Review of minibinder variants against a hemerythrin-like domain protein

The target was a hemerythrin-like domain-containing protein from Gammaproteobacteria, and the sequence used may represent a single domain of it.

Target sequence: MSNDNNADKVNLTQDIFSALIGNHEIQRALCDKLKKTEGAAQRKAVYEALKLELKAHAAAEERHLYVPVMQHDDGLDLSRHAITEHHEMDEMMETLDDGCIGQEKWDSTCADLIHKVRHHLKEEENKFFKEAKKILDTDLQQRLGSLYQVEYAEFKQAHADD

Its site was a helical surface mixing charged, polar and nonpolar side chains, faced by helices 3 and 4 of a 79-residue minibinder.

Starting binder sequence: GKEKYRREIYSDLEEAYKKFPGINLKEFQDIADEFVDKAEDEKDLIVFLRIVKNNAPFAKSEAELDELGEVLKLLLKKL

Modelled complex:
């Protein structure tokens, strides 16, 4: 297997917003696939891929976008709202991970998660990112992009397969 | 209630202090105590805890913890 070099998988030249939008497209694609996939086992497998993406994205995004933006009064409320949305997604994923819920509840919670993800991504791209670009200077946007990409890749590598 | 949040916040801050004993742990704990005592909305407590949990144990320098401290002060001020 030729996947031992994590540095080759990271685009260290992307600013934080380009990197986040790229990962948003991956999440949208997984949401689409999950909506179209039939069969409990197959749907669960797609959900597990979405969960990995959501968790890798959220942790790195909070550390490298939300926290820097929160240091500015103009970004504080936006960042607090975004953090509560990440928490709500985590609650839905905890429900989906509970082996004791029935398939009907699993399917409805899965649909709610997909809706919440799409709402969150749209709200960030239409509002949060535009305001954050005004707050963070261009050099900082580049540095945060490198930090985000490294942490995102490290998270995915640490939780791959097993 | 609110005491589970205080305990979790303290635990994460103490973990950071073990890595970087040069930080002012007491100052962080004072900020956290005031926030927990004043917060009336559980969502405010969740945001505060999540910021601490996702940053303090993973800080790679005292400068990152200083940055976190400033963010926590702003959260308290806005409360």
């Amino acid at each position: 297997m030729s996947n031992d070099n994590n540095a080759d998988k990271v685009n260290l030249t992307q600013d934080i917003f380009s990197a986040l939008i790229g990962n948003h497209e991956i999440q949208r694609a997984l949401c689409d696939k999950l909506k179209k996939t039939e069969g409990a086992a197959q749907r669960k497998a797609v959900y597990e891929a979405l969960k990995l993406e959501l968790k890798a994205h959220a942790a790195a995004e909070e550390r490298h976008l939300y926290v820097p933006v929160m240091q500015h009064d103009d970004g504080l409320d936006l960042s607090r709202h975004a953090i509560t949305e990440h928490h709500e997604m985590d609650e839905m994923m905890e429900t989906l991970d509970d082996g004791c819920i029935g398939q009907e509840k699993w399917d409805s919670t899965c649909a709610d998660l997909i809706h919440k993800v799409r709402h969150h991504l749209k709200e960030e791209e239409n509002k949060f990112f535009k305001e954050a670009k005004k707050i963070l200077d261009t050099d900082l946007q580049q540095r945060l992009g490198s930090l985000y990409q490294v942490e995102y890749a490290e998270f995915k590598q640490a939780h791959a397969d097993d | 209630g609110k005491e589970k949040y205080r305990r979790e916040i303290y635990s994460d801050l103490e973990e950071a202090y073990k890595k970087f004993p040069g930080i002012n742990l007491k100052e962080f704990q004072d900020i956290a105590d005031e926030f927990v005592d004043k917060a009336e909305d559980e969502k405010d407590l969740i945001v505060f805890l999540r910021i601490v949990k996702n940053n303090a144990p993973f800080a790679k320098s005292e400068a990152e913890l200083d940055e976190l401290g400033e963010v926590l002060k702003l959260l308290l001020k806005k409360l």

On the target, the site included nonpolar V67, M70, L76 and I83, acidic E62, D73, D77, E88, D90 and E151, basic R63 and R80, and polar Q71, T84, H86 and H87. All structures and effects on binding were predicted by computer, and none was measured. Each variant was made from the baseline, meaning the best design up to that point, and compared with it.

Variant 1. R50V replaced a helix 3 arginine that formed salt bridges with target E62 and D90 and lay against I83 and H86. Predicted affinity was far lower, and the baseline was retained. Valine kept only the contact with target I83. A short nonpolar side chain could neither pair with the acids nor reach the histidine, which probably explained the loss.

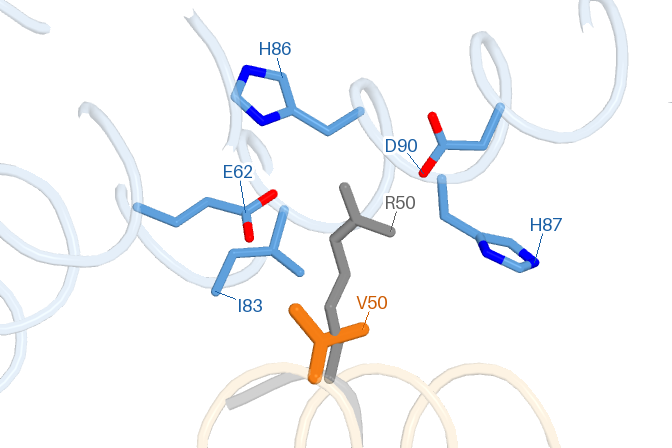
R50V is shown with the old side chain in gray, the new one in orange, and target E62, I83, H86, H87 and D90 in blue. Throughout, dashed lines are the polar contacts of just the one model drawn; the text goes by what most predictions agree on, which may be fewer bonds.

Variant 2. R50H changed the same arginine, with its contacts to target E62, I83, H86 and D90. The substitution was predicted to be neutral and was not carried forward. Histidine hydrogen-bonded to target E62 and touched I83 and H87. A polar bond combined with ring packing against a target histidine may have made up for the missing salt bridges.

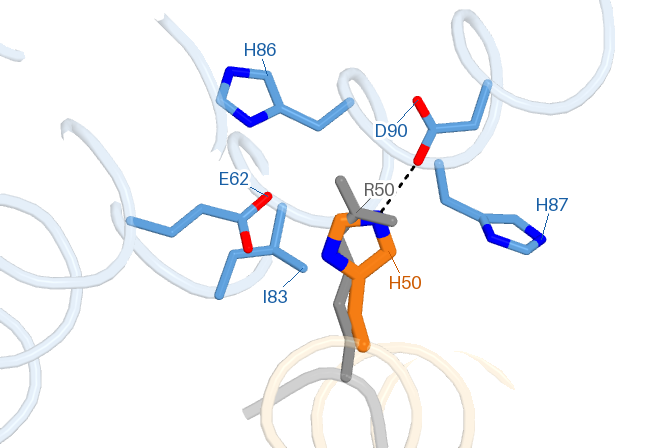
R50H is shown with target E62, I83, H86, H87 and D90.

Variant 3. N55Q lengthened a helix 3 residue that only grazed target R63 and V67. The variant came out about level in the prediction, so N55 stayed. Glutamine made fuller contact with both residues, and binder I51 and V71 also met target V67. The added packing may have been offset by the cost of ordering a more flexible side chain.

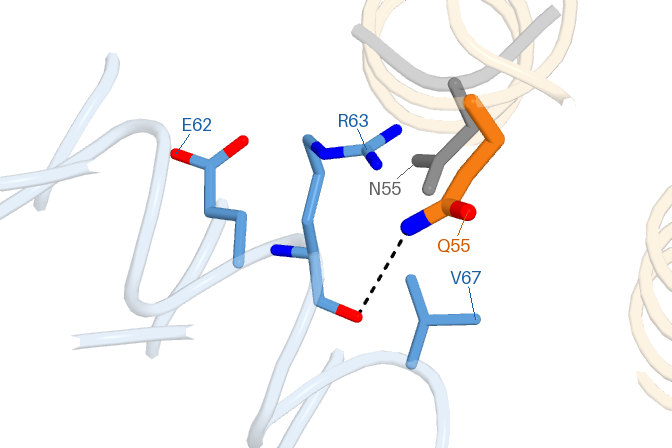
N55Q is shown with target E62, R63 and V67.

Variant 4. I46G removed a helix 3 side chain that rested against target H87. This variant came out far behind in the prediction and was dropped. Glycine made no lasting contact with the target. Lost packing against the histidine ring and glycine's poor helix propensity were both plausible causes, and this substitution could not separate them.

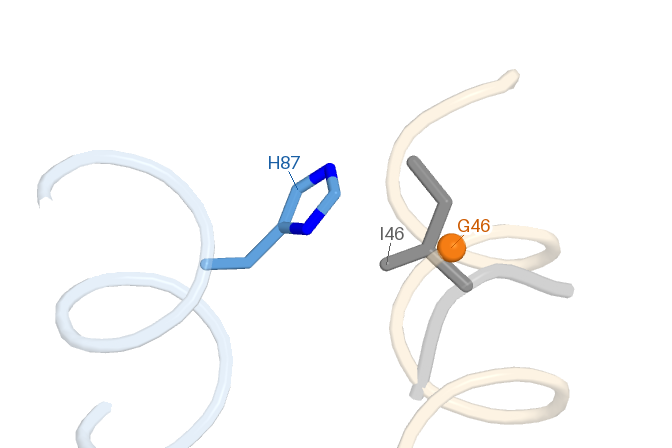
I46G is shown with target H87.

Variant 5. L75M altered a helix 4 leucine that touched target R80. Predicted affinity was essentially unchanged, and leucine remained. Methionine contacted target M70 instead, while binder V47 picked up target R80, suggesting an even trade of packing contacts.

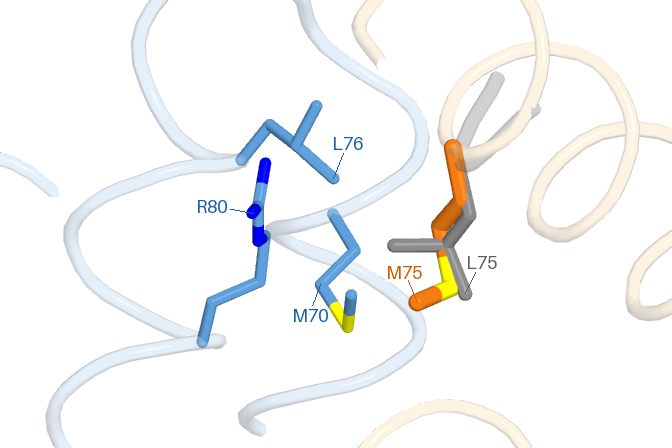
L75M is shown with target M70, L76 and R80.

Variant 6. F58K replaced a helix 3 phenylalanine that lay against target R63. The substitution was predicted to be beneficial and entered the baseline. Lysine also lay against R63, so the direct contacts did not explain the gain. Its charge may have suited the nearby target E151 better than an aromatic ring did, although no salt bridge appeared in this model.

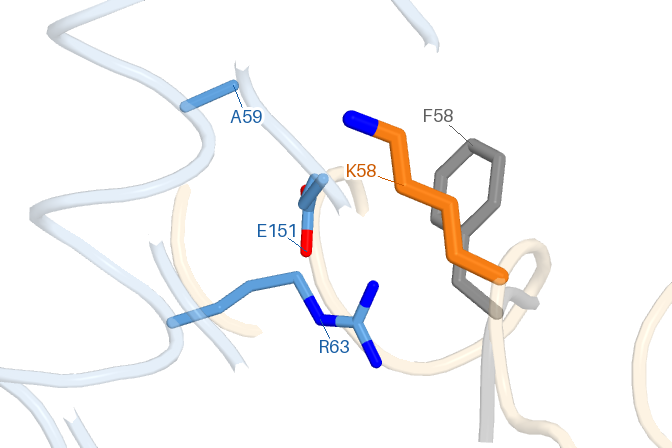
F58K is shown with target A59, R63 and E151.

Variant 7. R7K exchanged basic residues in helix 1, where the arginine had no persistent target contact. The prediction showed little difference, and the baseline stood. Lysine likewise stayed clear of the target, as expected for a conservative change outside the interface.

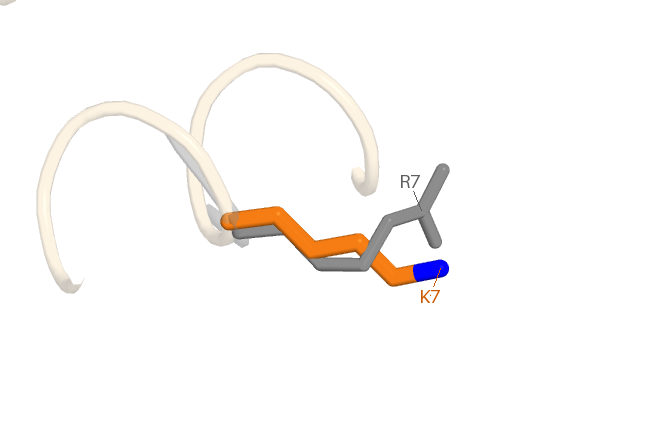
R7K is shown with no target residue near enough to be drawn.

Variant 8. L74K put a charge at a helix 4 position where leucine touched target Q71. Predicted affinity was higher, and the substitution joined F58K in the baseline. Lysine preserved the Q71 contact and added a salt bridge to target D73. Its aliphatic stem probably did the work of the leucine while its amino group reached the acid.

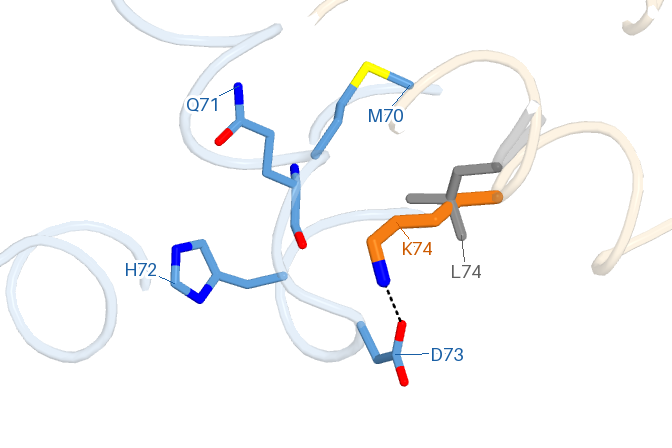
L74K is shown with target M70, Q71, H72 and D73.

Variant 9. R50K replaced the arginine that, in this baseline, paired with target E62 and D90 and contacted I83, H86 and H87. The change was predicted to be deleterious and was discarded. Lysine kept the salt bridges and the I83 contact but lost the histidines. Positive charge alone therefore seemed insufficient, with the flat guanidinium group probably supplying useful packing.

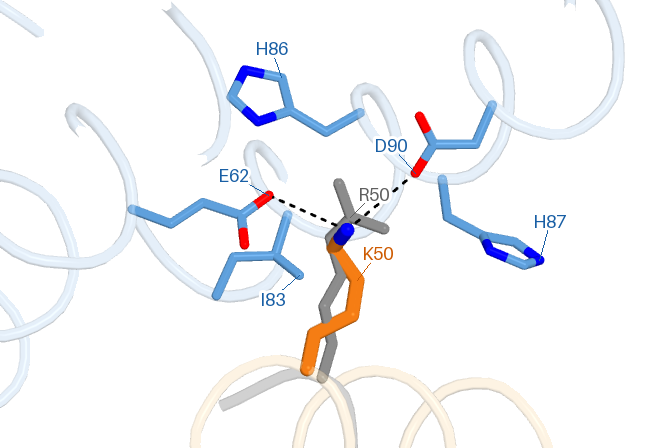
R50K is shown with target E62, I83, H86, H87 and D90.

Variant 10. L75F enlarged the helix 4 leucine, which by then touched both target M70 and R80. It was predicted to be neutral and was not adopted. Phenylalanine met the same residues, so its extra bulk apparently found nothing more to engage.

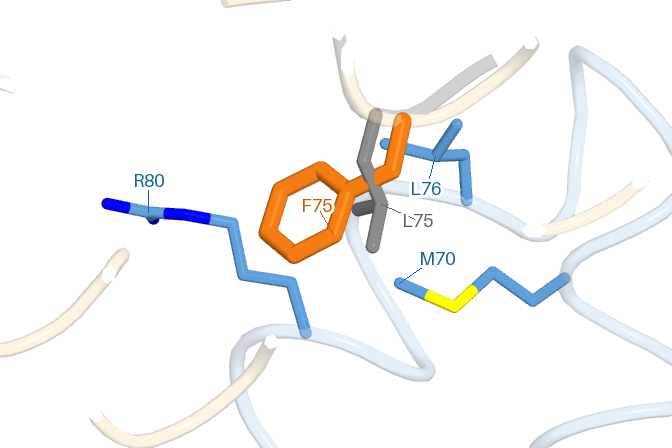
L75F is shown with target M70, L76 and R80.

Variant 11. I51V shortened a helix 3 isoleucine that sat against target M70 and I83. The variant came out ahead in the prediction, making F58K/L74K/I51V the baseline. Valine kept target M70 and exchanged I83 for V67. The smaller side chain may have let the helix settle more comfortably on this nonpolar patch, even though binder K78 now lay near the like-charged target R80.

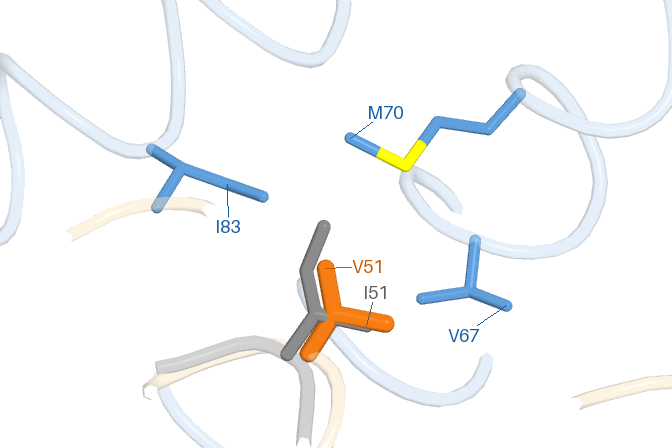
I51V is shown with target V67, M70 and I83.

Variant 12. R50Q put a neutral amide in place of the arginine that bridged target E62 and D90 and leaned on I83 and H86. Predicted affinity was lower, so arginine was kept. Glutamine hydrogen-bonded to target E62 and touched I83, as histidine had, but met neither H86 nor H87. That missing contact may explain why it fell short where histidine held level.

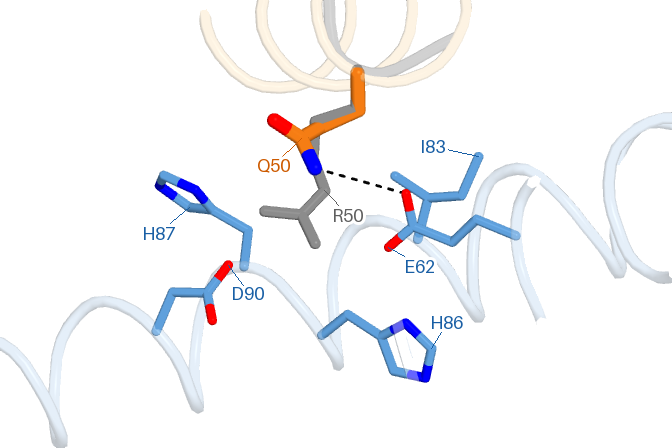
R50Q is shown with target E62, I83, H86, H87 and D90.

Variant 13. K78H changed a helix 4 lysine that touched target L76, formed a salt bridge with D77 and sat close to R80. The variant roughly tied with the baseline in the prediction and was set aside. Histidine retained only the L76 contact. Relief of the repulsion from R80 may have balanced the lost attraction to D77.

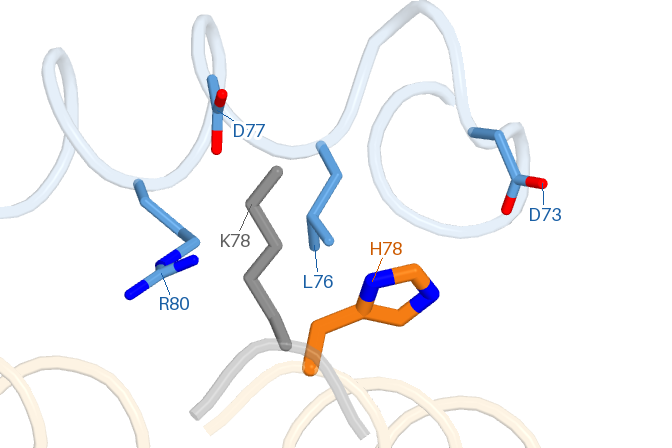
K78H is shown with target D73, L76, D77 and R80.

Variant 14. S11K added a positive charge in helix 1, at a serine with no stable target contact. Predicted affinity hardly moved, and serine stayed. The lysine found no partner on the target, suggesting that extra charge away from the site offered little.

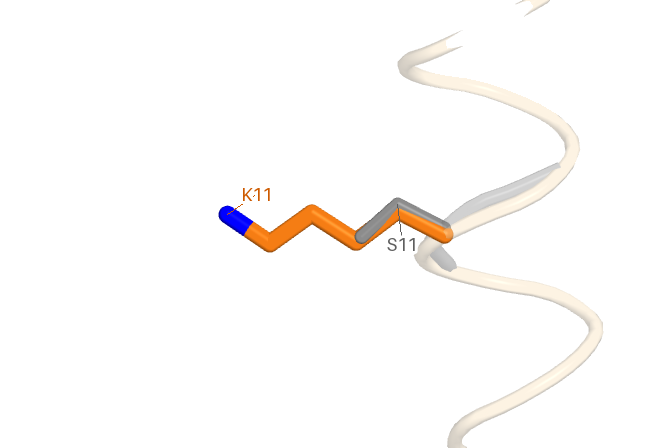
S11K is shown with no target residue within drawing distance.

Variant 15. K74T replaced the helix 4 lysine that contacted target Q71 and paired with D73. It came out behind in the prediction, and K74 was retained. Threonine only brushed target M70 and L76, and the salt bridges from binder K43, D44 and K78 to target E88, R80 and D77, respectively, also disappeared. Together with the leucine comparison, this suggested that the position benefited from a long, positively charged side chain.

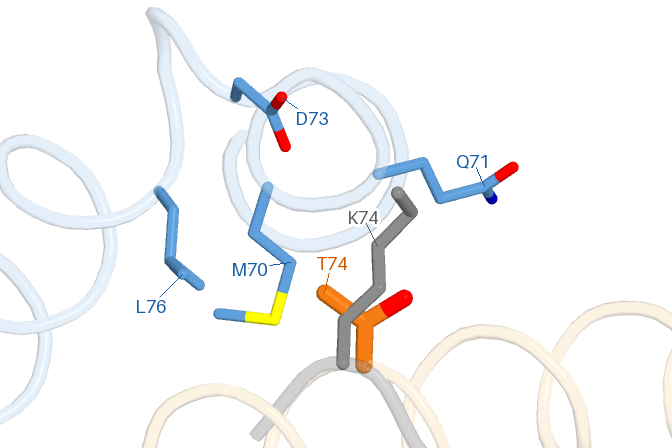
K74T is shown with target M70, Q71, D73 and L76.

The best design overall was I51V/F58K/L74K. It came out far ahead of the start in the prediction, and its interface was modelled with confidence. In that model, binder K58 formed a backbone hydrogen bond with target R63 and a salt bridge with E151, supporting the electrostatic reading of variant 6.

Final binder sequence: GKEKYRREIYSDLEEAYKKFPGINLKEFQDIADEFVDKAEDEKDLIVFLRVVKNNAPKAKSEAELDELGEVLKKLLKKL

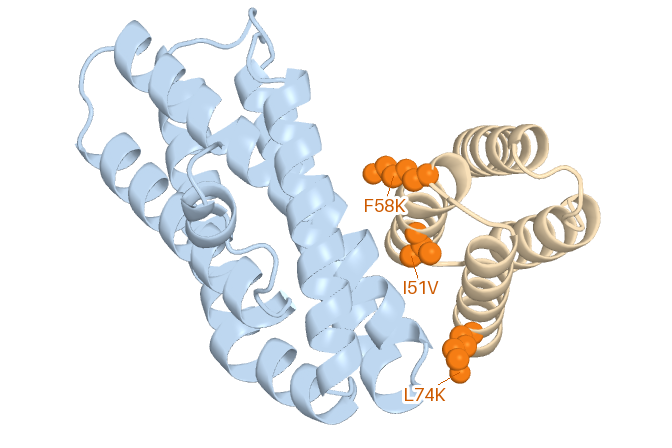
The whole final complex is shown with the target in pale blue, the binder in pale orange and the I51V/F58K/L74K side chains as orange spheres.

Against this target, the predictions favored a binder anchored by positions 46 and 50 of helix 3. Position 46 called for a side chain such as isoleucine that could cover target H87. Position 50 did best with arginine or histidine, each combining a polar interaction at target E62 with packing against I83 and a target histidine. At position 51, facing target V67 and M70, valine was preferred to isoleucine.

Around that core, the predictions favored lysines within reach of target acids, at binder position 58 near E151 and position 74 near D73. The substitutions tried at binder positions 7, 11, 55, 75 and 78 were tolerated without predicted gain. The choices the predictions argued against were glycine at 46, threonine at 74, and lysine, glutamine or especially valine at 50.